Redesigning a minibinder against guanylate kinase

The binder covers a mixed surface of a eukaryotic guanylate kinase: a glycine-rich loop and the helix that follows it, several arginines, a cluster of acidic side chains and a patch of aromatic rings. The structures and outcomes described here are all computed predictions, and none is a measurement.

Target sequence: MSRPIVLSGPSGTGKSTLLKKLFAEYPDTFGFSVSSTTRNARPGEVDGKDYNFVSVENFKKMIDEDKFIEWAQFSGNYYGTTVASVQQVIASGKTCILDIDMQGVKAVKNKKELNARFLFIAPPSVEDLKTRLVGRGTETDESIKKRLDAATAELEYAKTGAHDQTIVNDDLDKAYTELKNFIFEK

Starting binder, 68 residues: EEFSDRDFEEVSDLYLDFREHARRGMSPAEEERYARRFARFPPSFRRTFASQFGRPFFRDLVEAASRR

Here is the predicted structure of the unmutated complex.
């Protein structure tokens, strides 16, 4: 049985590029949990495949019973990911990857039945991260500051030993090799 | 269609911002602003990002914006 992989790391570290490479190389290895929602199914949507369609009453009951890893509201409806939906991906023989933030890492740690493995993608330094974010040319100084403040908090959390491994993404090819080694080892 | 690493990083950051905001609740105007930002990316890229990263939230957001 594969263990879910929780992947986190600051914005700007190249985490999404690593995942893009991973999913392209292994198109059939990884699976995604089916989300629960309170919106009505649209024509052609299949319960249990597109979403798990639940009533607002049942969704709120599931919140009270602590069934969700995370949940949110959008356009007057609830959306969430349950522990059970992750377990179902594993039961299908696929590896579940959870790409989440620090708050999500803490939530999954509290769900010990998932037996997740935690991987952190770090920049070589905060200065390297700042250079990358500035170099994008698409962000305001205010937005860059917010991302750097969030990154500092994530790096401090990582120093507490929260993750099973940290990968410093300085060289993309080297970081990708380390990512594959982590994922495909027990 | 070709997807640059920079495009993937940008949309991933936007999606994570959207997720954090949605946990706190969003107004319809805020939802529309996210939807318009996502809609700037090519349709094939949005489909690839949604399917490869398992982001059904993203599909609903983009569809809502397209109706406006």
């Amino acid at each position: 049985m594969s263990r879910p992989i929780v992947l986190s790391g600051p914005s700007g570290t190249g985490k999404s590029t690593l995942l893009k490479k991973l999913f392209a190389e292994y198109p059939d290895t990884f699976g995604f949990s089916v989300s629960s929602t309170t919106r009505n199914a649209r024509p052609g949507e299949v319960d249990g495949k597109d979403y798990n369609f639940v009533s607002v009453e049942n969704f709120k009951k599931m919140i009270d019973e602590d069934k969700f890893i995370e949940w949110a509201q959008f356009s007057g409806n609830y959306y969430g990911t349950t522990v059970a939906s992750v377990q179902q991906v594993i039961a299908s023989g696929k590896t579940c990857i959870l790409d989440i933030d620090m708050q999500g890492v803490k939530a999954v740690k509290n769900k010990k039945e998932l037996n997740a493995r935690f991987l952190f993608i770090a920049p070589p330094s905060v200065e390297d991260l700042k250079t990358r974010l500035v170099g994008r040319g698409t962000e305001t100084d205010e937005s860059i500051k917010k991302r750097l403040d969030a990154a500092t908090a994530e790096l401090e959390y990582a120093k507490t030993g929260a993750h099973d491994q940290t990968i410093v993404n300085d060289d993309l090819d080297k970081a990708y090799t380390e990512l594959k080694n982590f994922i495909f080892e027990k | 269609e070709e997807f640059s690493d920079r495009d993937f990083e940008e949309v991933s950051d936007l999606y994570l911002d959207f997720r954090e905001h949605a946990r706190r609740g969003m107004s319809p105007a805020e939802e529309e602003r996210y939807a318009r930002r996502f809609a700037r990316f090519p349709p094939s890229f949005r489909r690839t990002f949604a399917s490869q990263f398992g982001r059904p939230f993203f599909r609903d957001l983009v569809e809502a914006a397209s109706r406006r």

Each mutant is made from the parent sequence, meaning the best design so far, and is compared with it. Replacements are always in the binder and are carried forward only when the mutant becomes the new parent sequence.

1. Glu20Ser + Arg23Lys. Binder Glu20 has no lasting contact, while Arg23 forms salt bridges with target Glu70 and Asp101. After these replacements, the binder is predicted to hold the target more tightly, and the mutant becomes the parent sequence. Lys23 keeps both bridges and also lies against Glu70, while Ser20 grazes Asp101. Removing a negative charge near this acidic cluster may help, as may the fit of lysine.

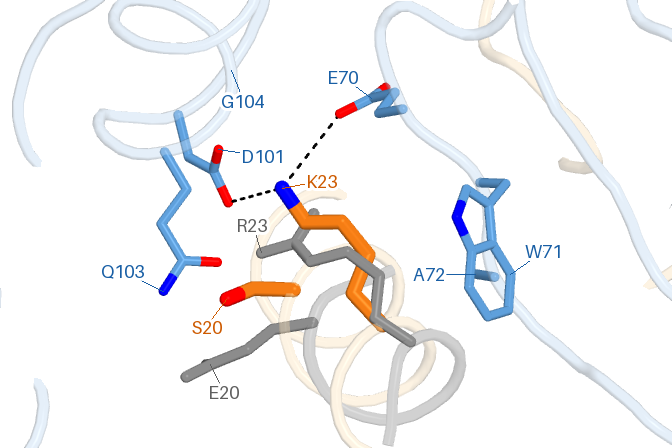
Arg23Lys and Glu20Ser near target Glu70, Trp71 and Asp101, with old side chains gray, new ones orange and target residues blue. These views use one predicted model apiece and draw its polar contacts as dashes; the discussion ignores those that don't recur across predictions.

2. Glu31Leu + Gln52Asp. Binder Glu31 rests on target Phe74 and hydrogen-bonds to Ser75, including its backbone; binder Gln52 brushes target Phe23 and Phe32. The prediction places this mutant below the parent sequence. Asp52 is as peripheral as the glutamine was, but Leu31 only skims Ser75. A leucine side chain cannot form hydrogen bonds, which may explain the decline.

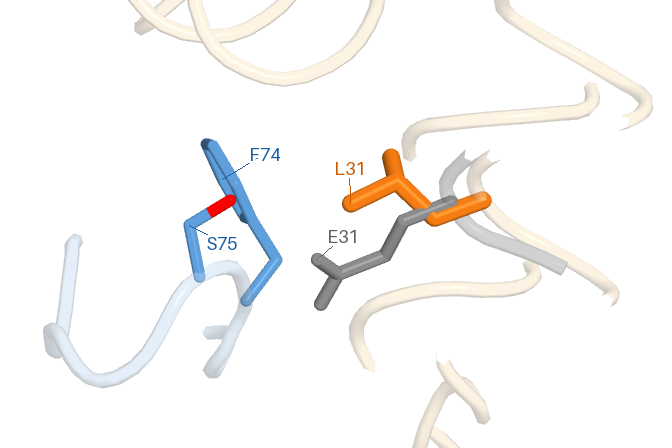
Glu31Leu beside target Phe74 and Ser75.

3. Glu10Pro + Arg19Met. Binder Glu10 lightly touches target Arg136 and Thr138. Binder Arg19 pairs with target Glu70, hydrogen-bonds to the Asp99 backbone and lies against Ile100. These replacements probably impair binding, according to the prediction. Met19 merely grazes target Glu70 and Ala72, and Pro10 grazes Arg136. Losing arginine's polar contacts is a likely cost, and proline may also distort the binder's first helix.

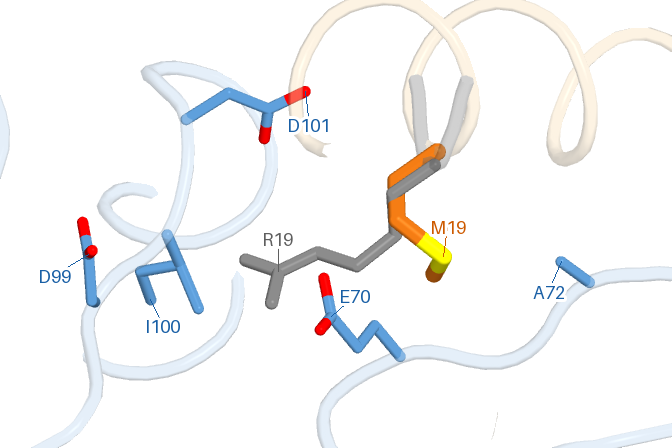
Arg19Met among target Glu70, Ala72, Asp99 and Ile100.

4. Ala35Val + Phe57Met. Binder Ala35 makes no stable contact, while Phe57, in a loop, sits against target Ala72 and Tyr79. Predicted affinity goes up, and this mutant becomes the parent sequence. Met57 keeps both partners, adds target Phe74 and forms a backbone hydrogen bond to target Tyr51; Val35 just reaches Phe74. Flexible methionine may fit among the aromatic rings better than a rigid ring does, though valine could also contribute.

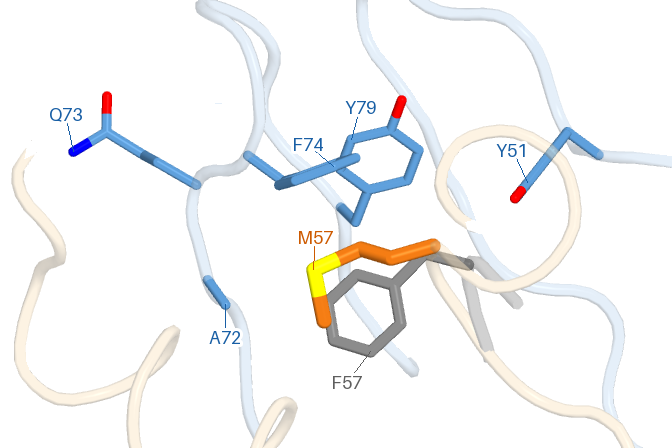
Phe57Met with target Tyr51, Ala72, Phe74 and Tyr79.

5. Arg6Asp + Lys23His. Binder Arg6 hydrogen-bonds to the backbones of target Gly135 and Arg136, and binder Lys23 bridges target Glu70 and Asp101. After these replacements, the modelled binder holds on far more loosely than the parent sequence. Asp6 finds a salt bridge with target Arg132, and His23 shifts to target Trp71. These contacts apparently cannot make up for the old ones; histidine, being mostly uncharged, is a poor partner for two carboxylates.

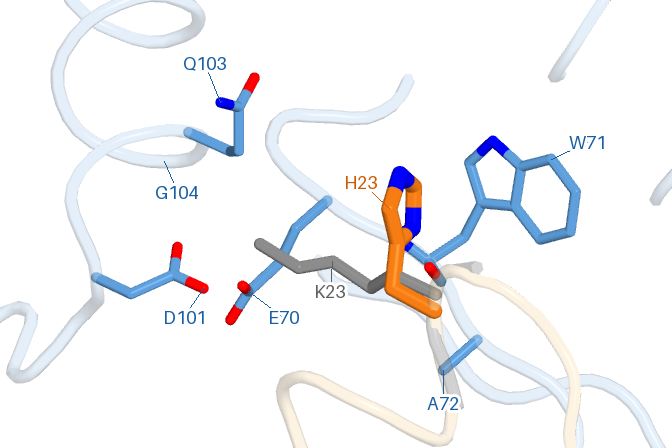
Lys23His near target Glu70, Trp71 and Asp101.

6. Arg6Val + Phe18Leu. Binder Arg6 grips the target loop at Gly135 and Arg136, while binder Phe18 leans on target Phe74. The calculation puts this mutant below the parent sequence. Leu18 still meets Phe74, but Val6 scarcely reaches Arg136. The lost backbone hydrogen bonds are a plausible cause, since valine's side chain is short and has no donor groups.

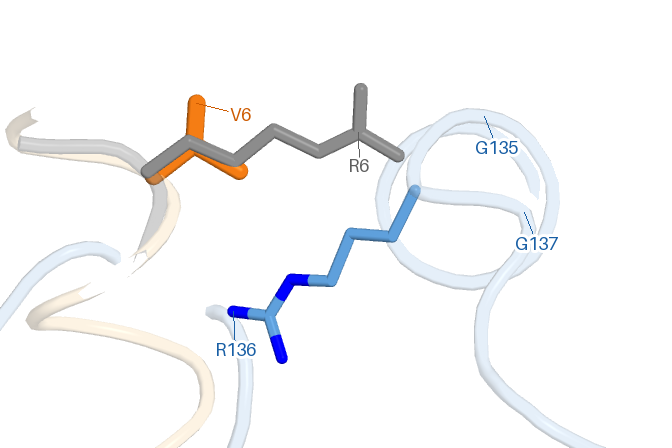
Arg6Val beside target Gly135, Arg136 and Gly137.

7. Glu9Leu + Glu31Tyr. Binder Glu9 lies against target Gly14 and Thr17 and hydrogen-bonds to the latter; binder Glu31 contacts target Phe74 and the Ser75 backbone. The pair is expected to impair binding severely. Leu9 only brushes target Thr17 and Arg136, while Tyr31 rests on Phe74 and Ser75 without a hydrogen bond. Glycine-rich loops of this kind commonly hold anions, so removing the carboxylate at position 9 may be especially costly.

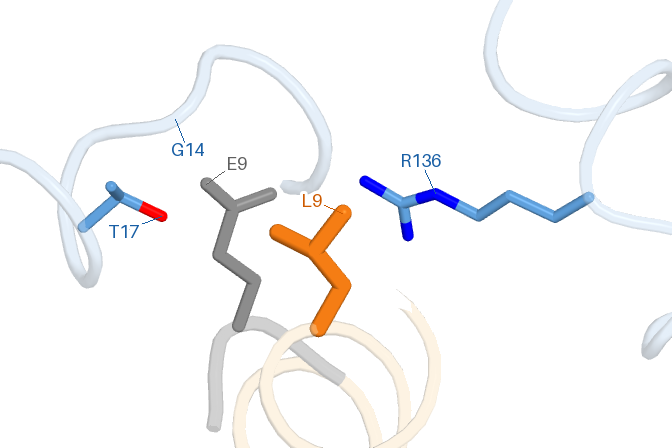
Glu9Leu with target Gly14, Thr17 and Arg136.

8. Glu10Leu + Leu16Gln. Binder Glu10 lies against target Arg136, and binder Leu16 against target Asp99. Under these replacements, computed affinity holds steady, and the parent sequence is retained. Leu10 keeps the Arg136 contact. Gln16 meets target Ser11 and hydrogen-bonds to target Lys15 and the Gly9 backbone. The new bonds may only repay the cost of taking a polar amide out of water.

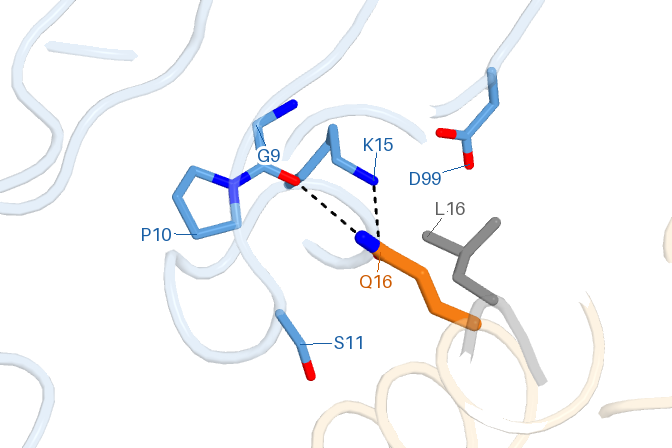
Leu16Gln among target Gly9, Ser11, Lys15 and Asp99.

9. Glu9Lys + Glu31Thr. Binder Glu9 hydrogen-bonds to target Thr17 beside Gly14, and binder Glu31 to the target Ser75 backbone beside Phe74. The mutant is predicted to hold the target much more loosely than the parent sequence. Lys9 loses the glutamate's contacts and brings positive charge close to target Arg136, while Thr31 retains only Phe74. Repulsion probably compounds the loss of hydrogen bonds.

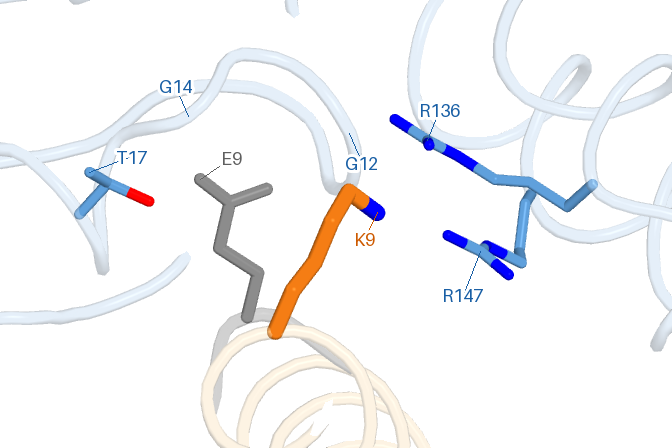
Glu9Lys near target Gly14, Thr17, Arg136 and Arg147.

10. Phe8Met + Gln52Glu. Binder Phe8 rests on target Ser16 and Lys20, and binder Gln52 grazes target Phe32. The prediction places the mutant level with the parent sequence, which stays. Met8 keeps the Lys20 contact, and Glu52 remains at the fringe of target Phe23 and Phe32. Another large nonpolar side chain seems adequate at position 8.

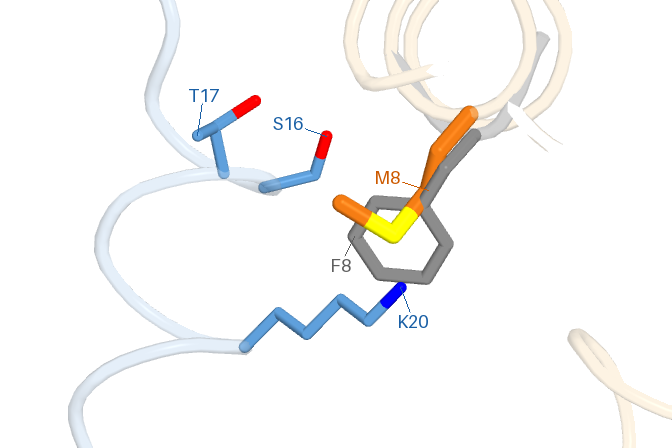
Phe8Met beside target Ser16, Thr17 and Lys20.

11. Ser12Asn + Met57Ile. Binder Ser12 hydrogen-bonds to target Ser16, while binder Met57 nestles among target Ala72, Phe74 and Tyr79. These replacements are predicted to impair binding. Asn12 touches Ser16 without the hydrogen bond, and Ile57 keeps the backbone bond to target Tyr51 but loses Ala72. Branched isoleucine may lack methionine's reach, although either replacement could be responsible.

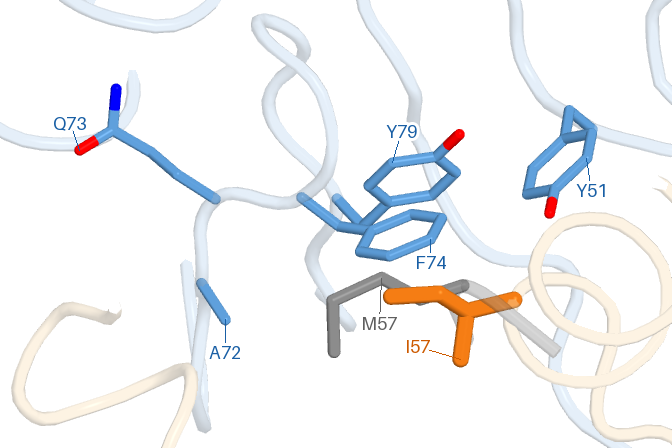
Met57Ile with target Tyr51, Ala72, Phe74 and Tyr79.

12. Lys23Gln + Leu61Ala. Binder Lys23 pairs with target Glu70 and Asp101, and binder Leu61 touches target Phe74. Under these replacements, modelled affinity goes down. Gln23 hydrogen-bonds to Glu70 and meets target Ala72, while Ala61 still contacts Phe74. A neutral amide probably cannot stand in for the salt bridges, and the smaller alanine may bury less surface.

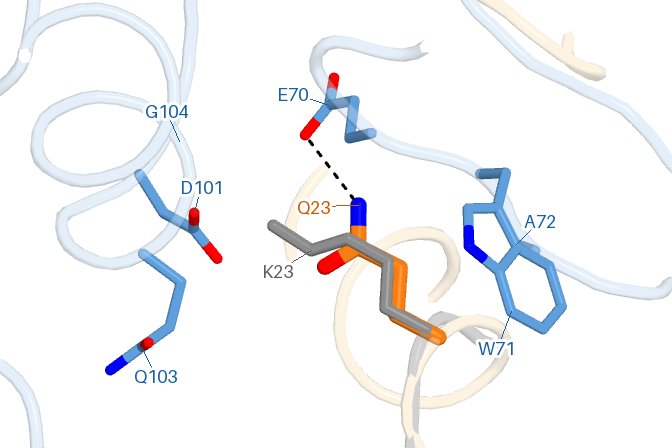
Lys23Gln near target Glu70, Ala72 and Asp101.

13. Gln52Tyr + Arg59Glu. Binder Gln52 skims target Phe32, and binder Arg59 forms a salt bridge with target Asp50. The mutant is expected to hold on about as tightly as the parent sequence and is not carried forward. Tyr52 settles against target Lys20 and Phe23, whereas Glu59 loses the bridge and only brushes target Arg39, Arg42 and Glu45. A gain and a loss may cancel here.

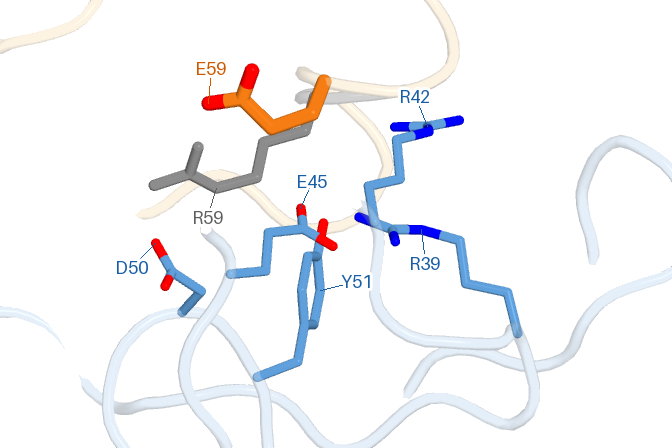
Arg59Glu among target Arg39, Arg42, Glu45 and Asp50.

14. Gly54Phe + Met57Ala. In the binder's loop, Gly54 lightly touches target Phe32 and Ser33, and Met57 contacts target Ala72, Phe74 and Tyr79. The calculation places this mutant far below the parent sequence. Phe54 finds no lasting partner. Ala57 keeps the backbone bond to target Tyr51 but otherwise reaches only Tyr79. The likely cost is unfilled space in the aromatic patch, though a ring in place of glycine may also strain the loop.

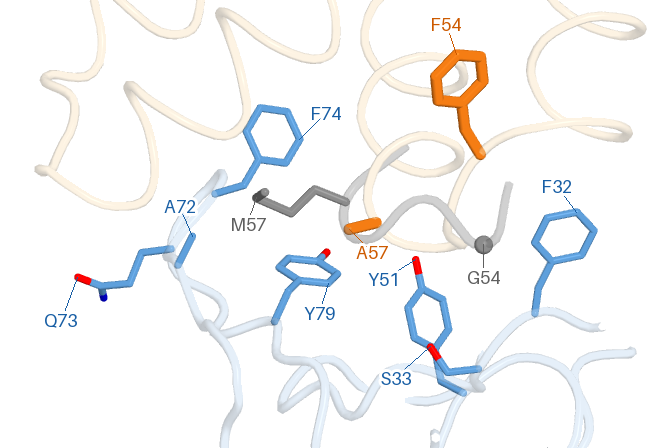
Met57Ala and Gly54Phe with target Phe32, Ser33, Ala72, Phe74 and Tyr79.

15. Arg6Lys + Asp60Ile. Binder Arg6 bonds to the target backbone at Gly135 and Arg136. Binder Asp60, in the fourth helix, forms salt bridges with target Arg39 and Arg42 and hydrogen bonds with target Tyr51 and Tyr79. The pair is predicted to impair binding greatly. Lys6 holds no stable contact, and Ile60 simply rests on target Phe74 and Tyr79. Dismantling the aspartate's polar network probably matters, and charge alone does not appear to preserve Arg6's contacts.

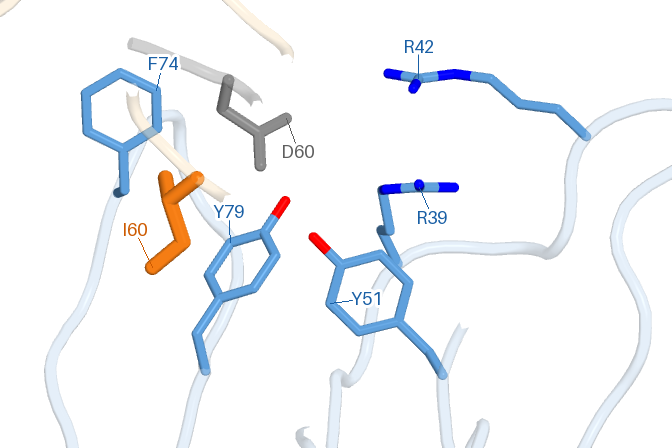
Asp60Ile among target Arg39, Arg42, Tyr51, Phe74 and Tyr79.

16. Phe49Val + Gly54Lys. Binder Phe49, in the third helix, has no persistent target contact, and binder Gly54 grazes target Phe32 and Ser33. Predicted affinity goes up, and the mutant becomes the parent sequence. Lys54 lies along Phe32 and hydrogen-bonds to the backbone of target Lys49, and binder Asp17 regains a salt bridge with target Arg147. A long, flexible chain with a polar tip seems to suit this spot. Binder Val49 still lacks a partner, so direct contacts cannot explain any part it plays.

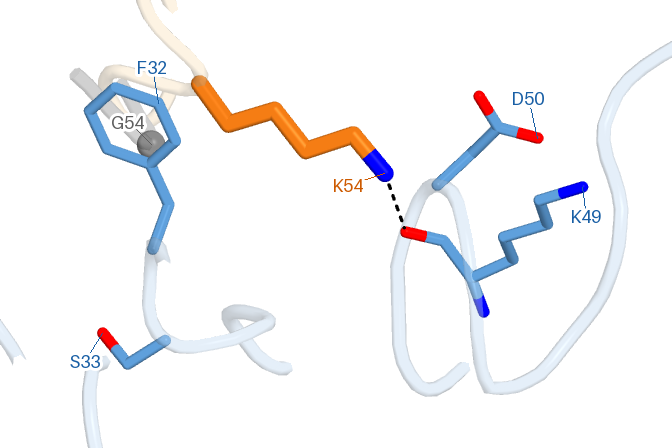
Gly54Lys near target Phe32, Ser33, Lys49 and Asp50.

17. Lys23Arg + Arg55Lys. Binder Lys23 lies against target Glu70 and pairs with both it and Asp101; binder Arg55 bridges target Asp99 and hydrogen-bonds to target Ser16. After the exchange, the modelled binder holds on more loosely than the parent sequence. The salt bridges survive, but Arg23 loses the close fit against Glu70 and Lys55 loses the Ser16 bond. Since charge is unchanged, side-chain shape probably accounts for the difference.

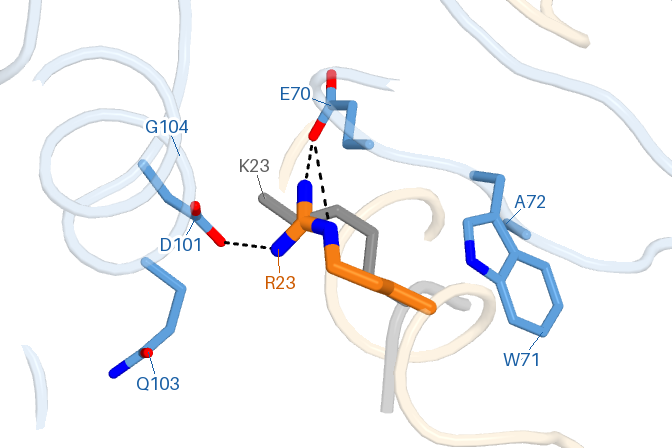
Lys23Arg beside target Glu70, Trp71 and Asp101.

18. Glu9Pro + Met57Ser. Binder Glu9 hydrogen-bonds to target Thr17 and to the backbones of Ser16 and Thr17, while binder Met57 sits among target Ala72, Phe74 and Tyr79. The prediction puts this mutant far below the parent sequence. It cannot be placed reliably on the target, so its contacts are unknown. Proline removes the carboxylate and may disturb the first helix, and serine is probably too small and polar for the aromatic patch.

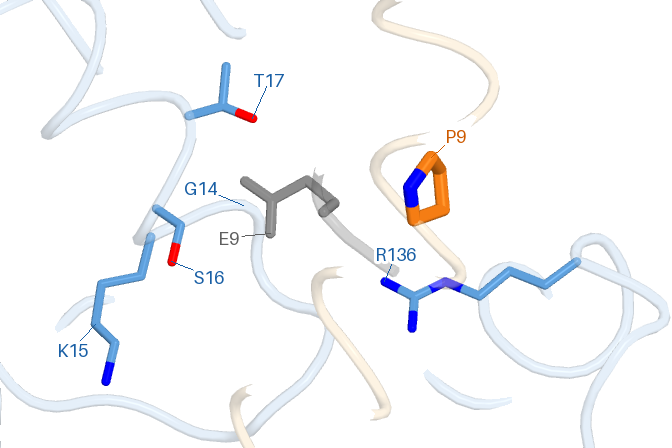
Glu9Pro, with the mutant laid onto the pose of the parent sequence, near target Gly14, Ser16, Thr17 and Arg136.

The best design overall is mutant 16, which carries Glu20Ser + Arg23Lys + Ala35Val + Phe49Val + Gly54Lys + Phe57Met. It is predicted to bind far better than the starting binder, and its interface is modelled with confidence.

Final sequence: EEFSDRDFEEVSDLYLDFRSHAKRGMSPAEEERYVRRFARFPPSFRRTVASQFKRPMFRDLVEAASRR

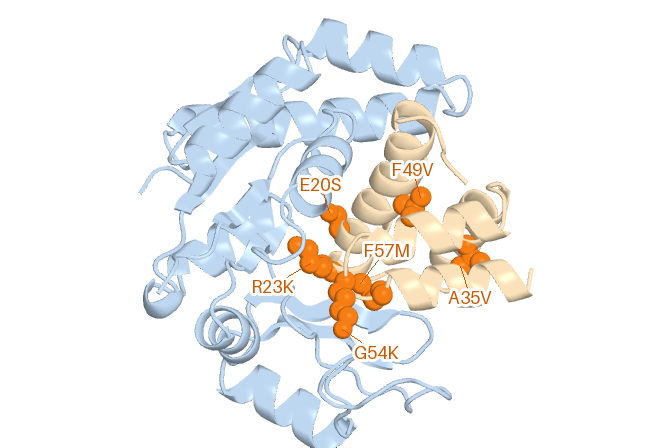
The whole final complex, with the target pale blue, the binder pale orange and the side chains that differ from the start as orange spheres.

What this target wants must be inferred from recurring patterns, because no replacement is tested alone. The predictions favor carboxylates at binder position 9, where the glycine-rich loop runs into target Ser16 and Thr17, and at position 60, facing target Arg39 and Arg42. Binder Asp13 and Asp17 also pair with target Arg136 and Arg147, though neither is varied. Opposite the target's acidic cluster of Glu70, Asp99 and Asp101, the favored binder residues are Arg19, Lys23 and Arg55, alongside a small, neutral Ser20.

At the aromatic patch, the predictions favor a long, flexible, nonpolar Met57, with binder Phe18 and Val35 also covering target Phe74. Binder Phe53 covers a second nonpolar area at target Leu19, Phe23 and Phe32. Binder Arg6, Glu31 and Lys54 supply polar side chains that reach the target's backbone.

Binder positions 8, 10, 16, 52 and 59 appear to tolerate some variety. The changes to avoid, by these predictions, are removing the negative charge at 9 or 60, neutralizing 23, giving up the hydrogen bonds at 6 or 31, shortening 57 and placing proline in the first helix. Even arginine and lysine should not be assumed interchangeable, since this surface appears to select for shape as well as charge.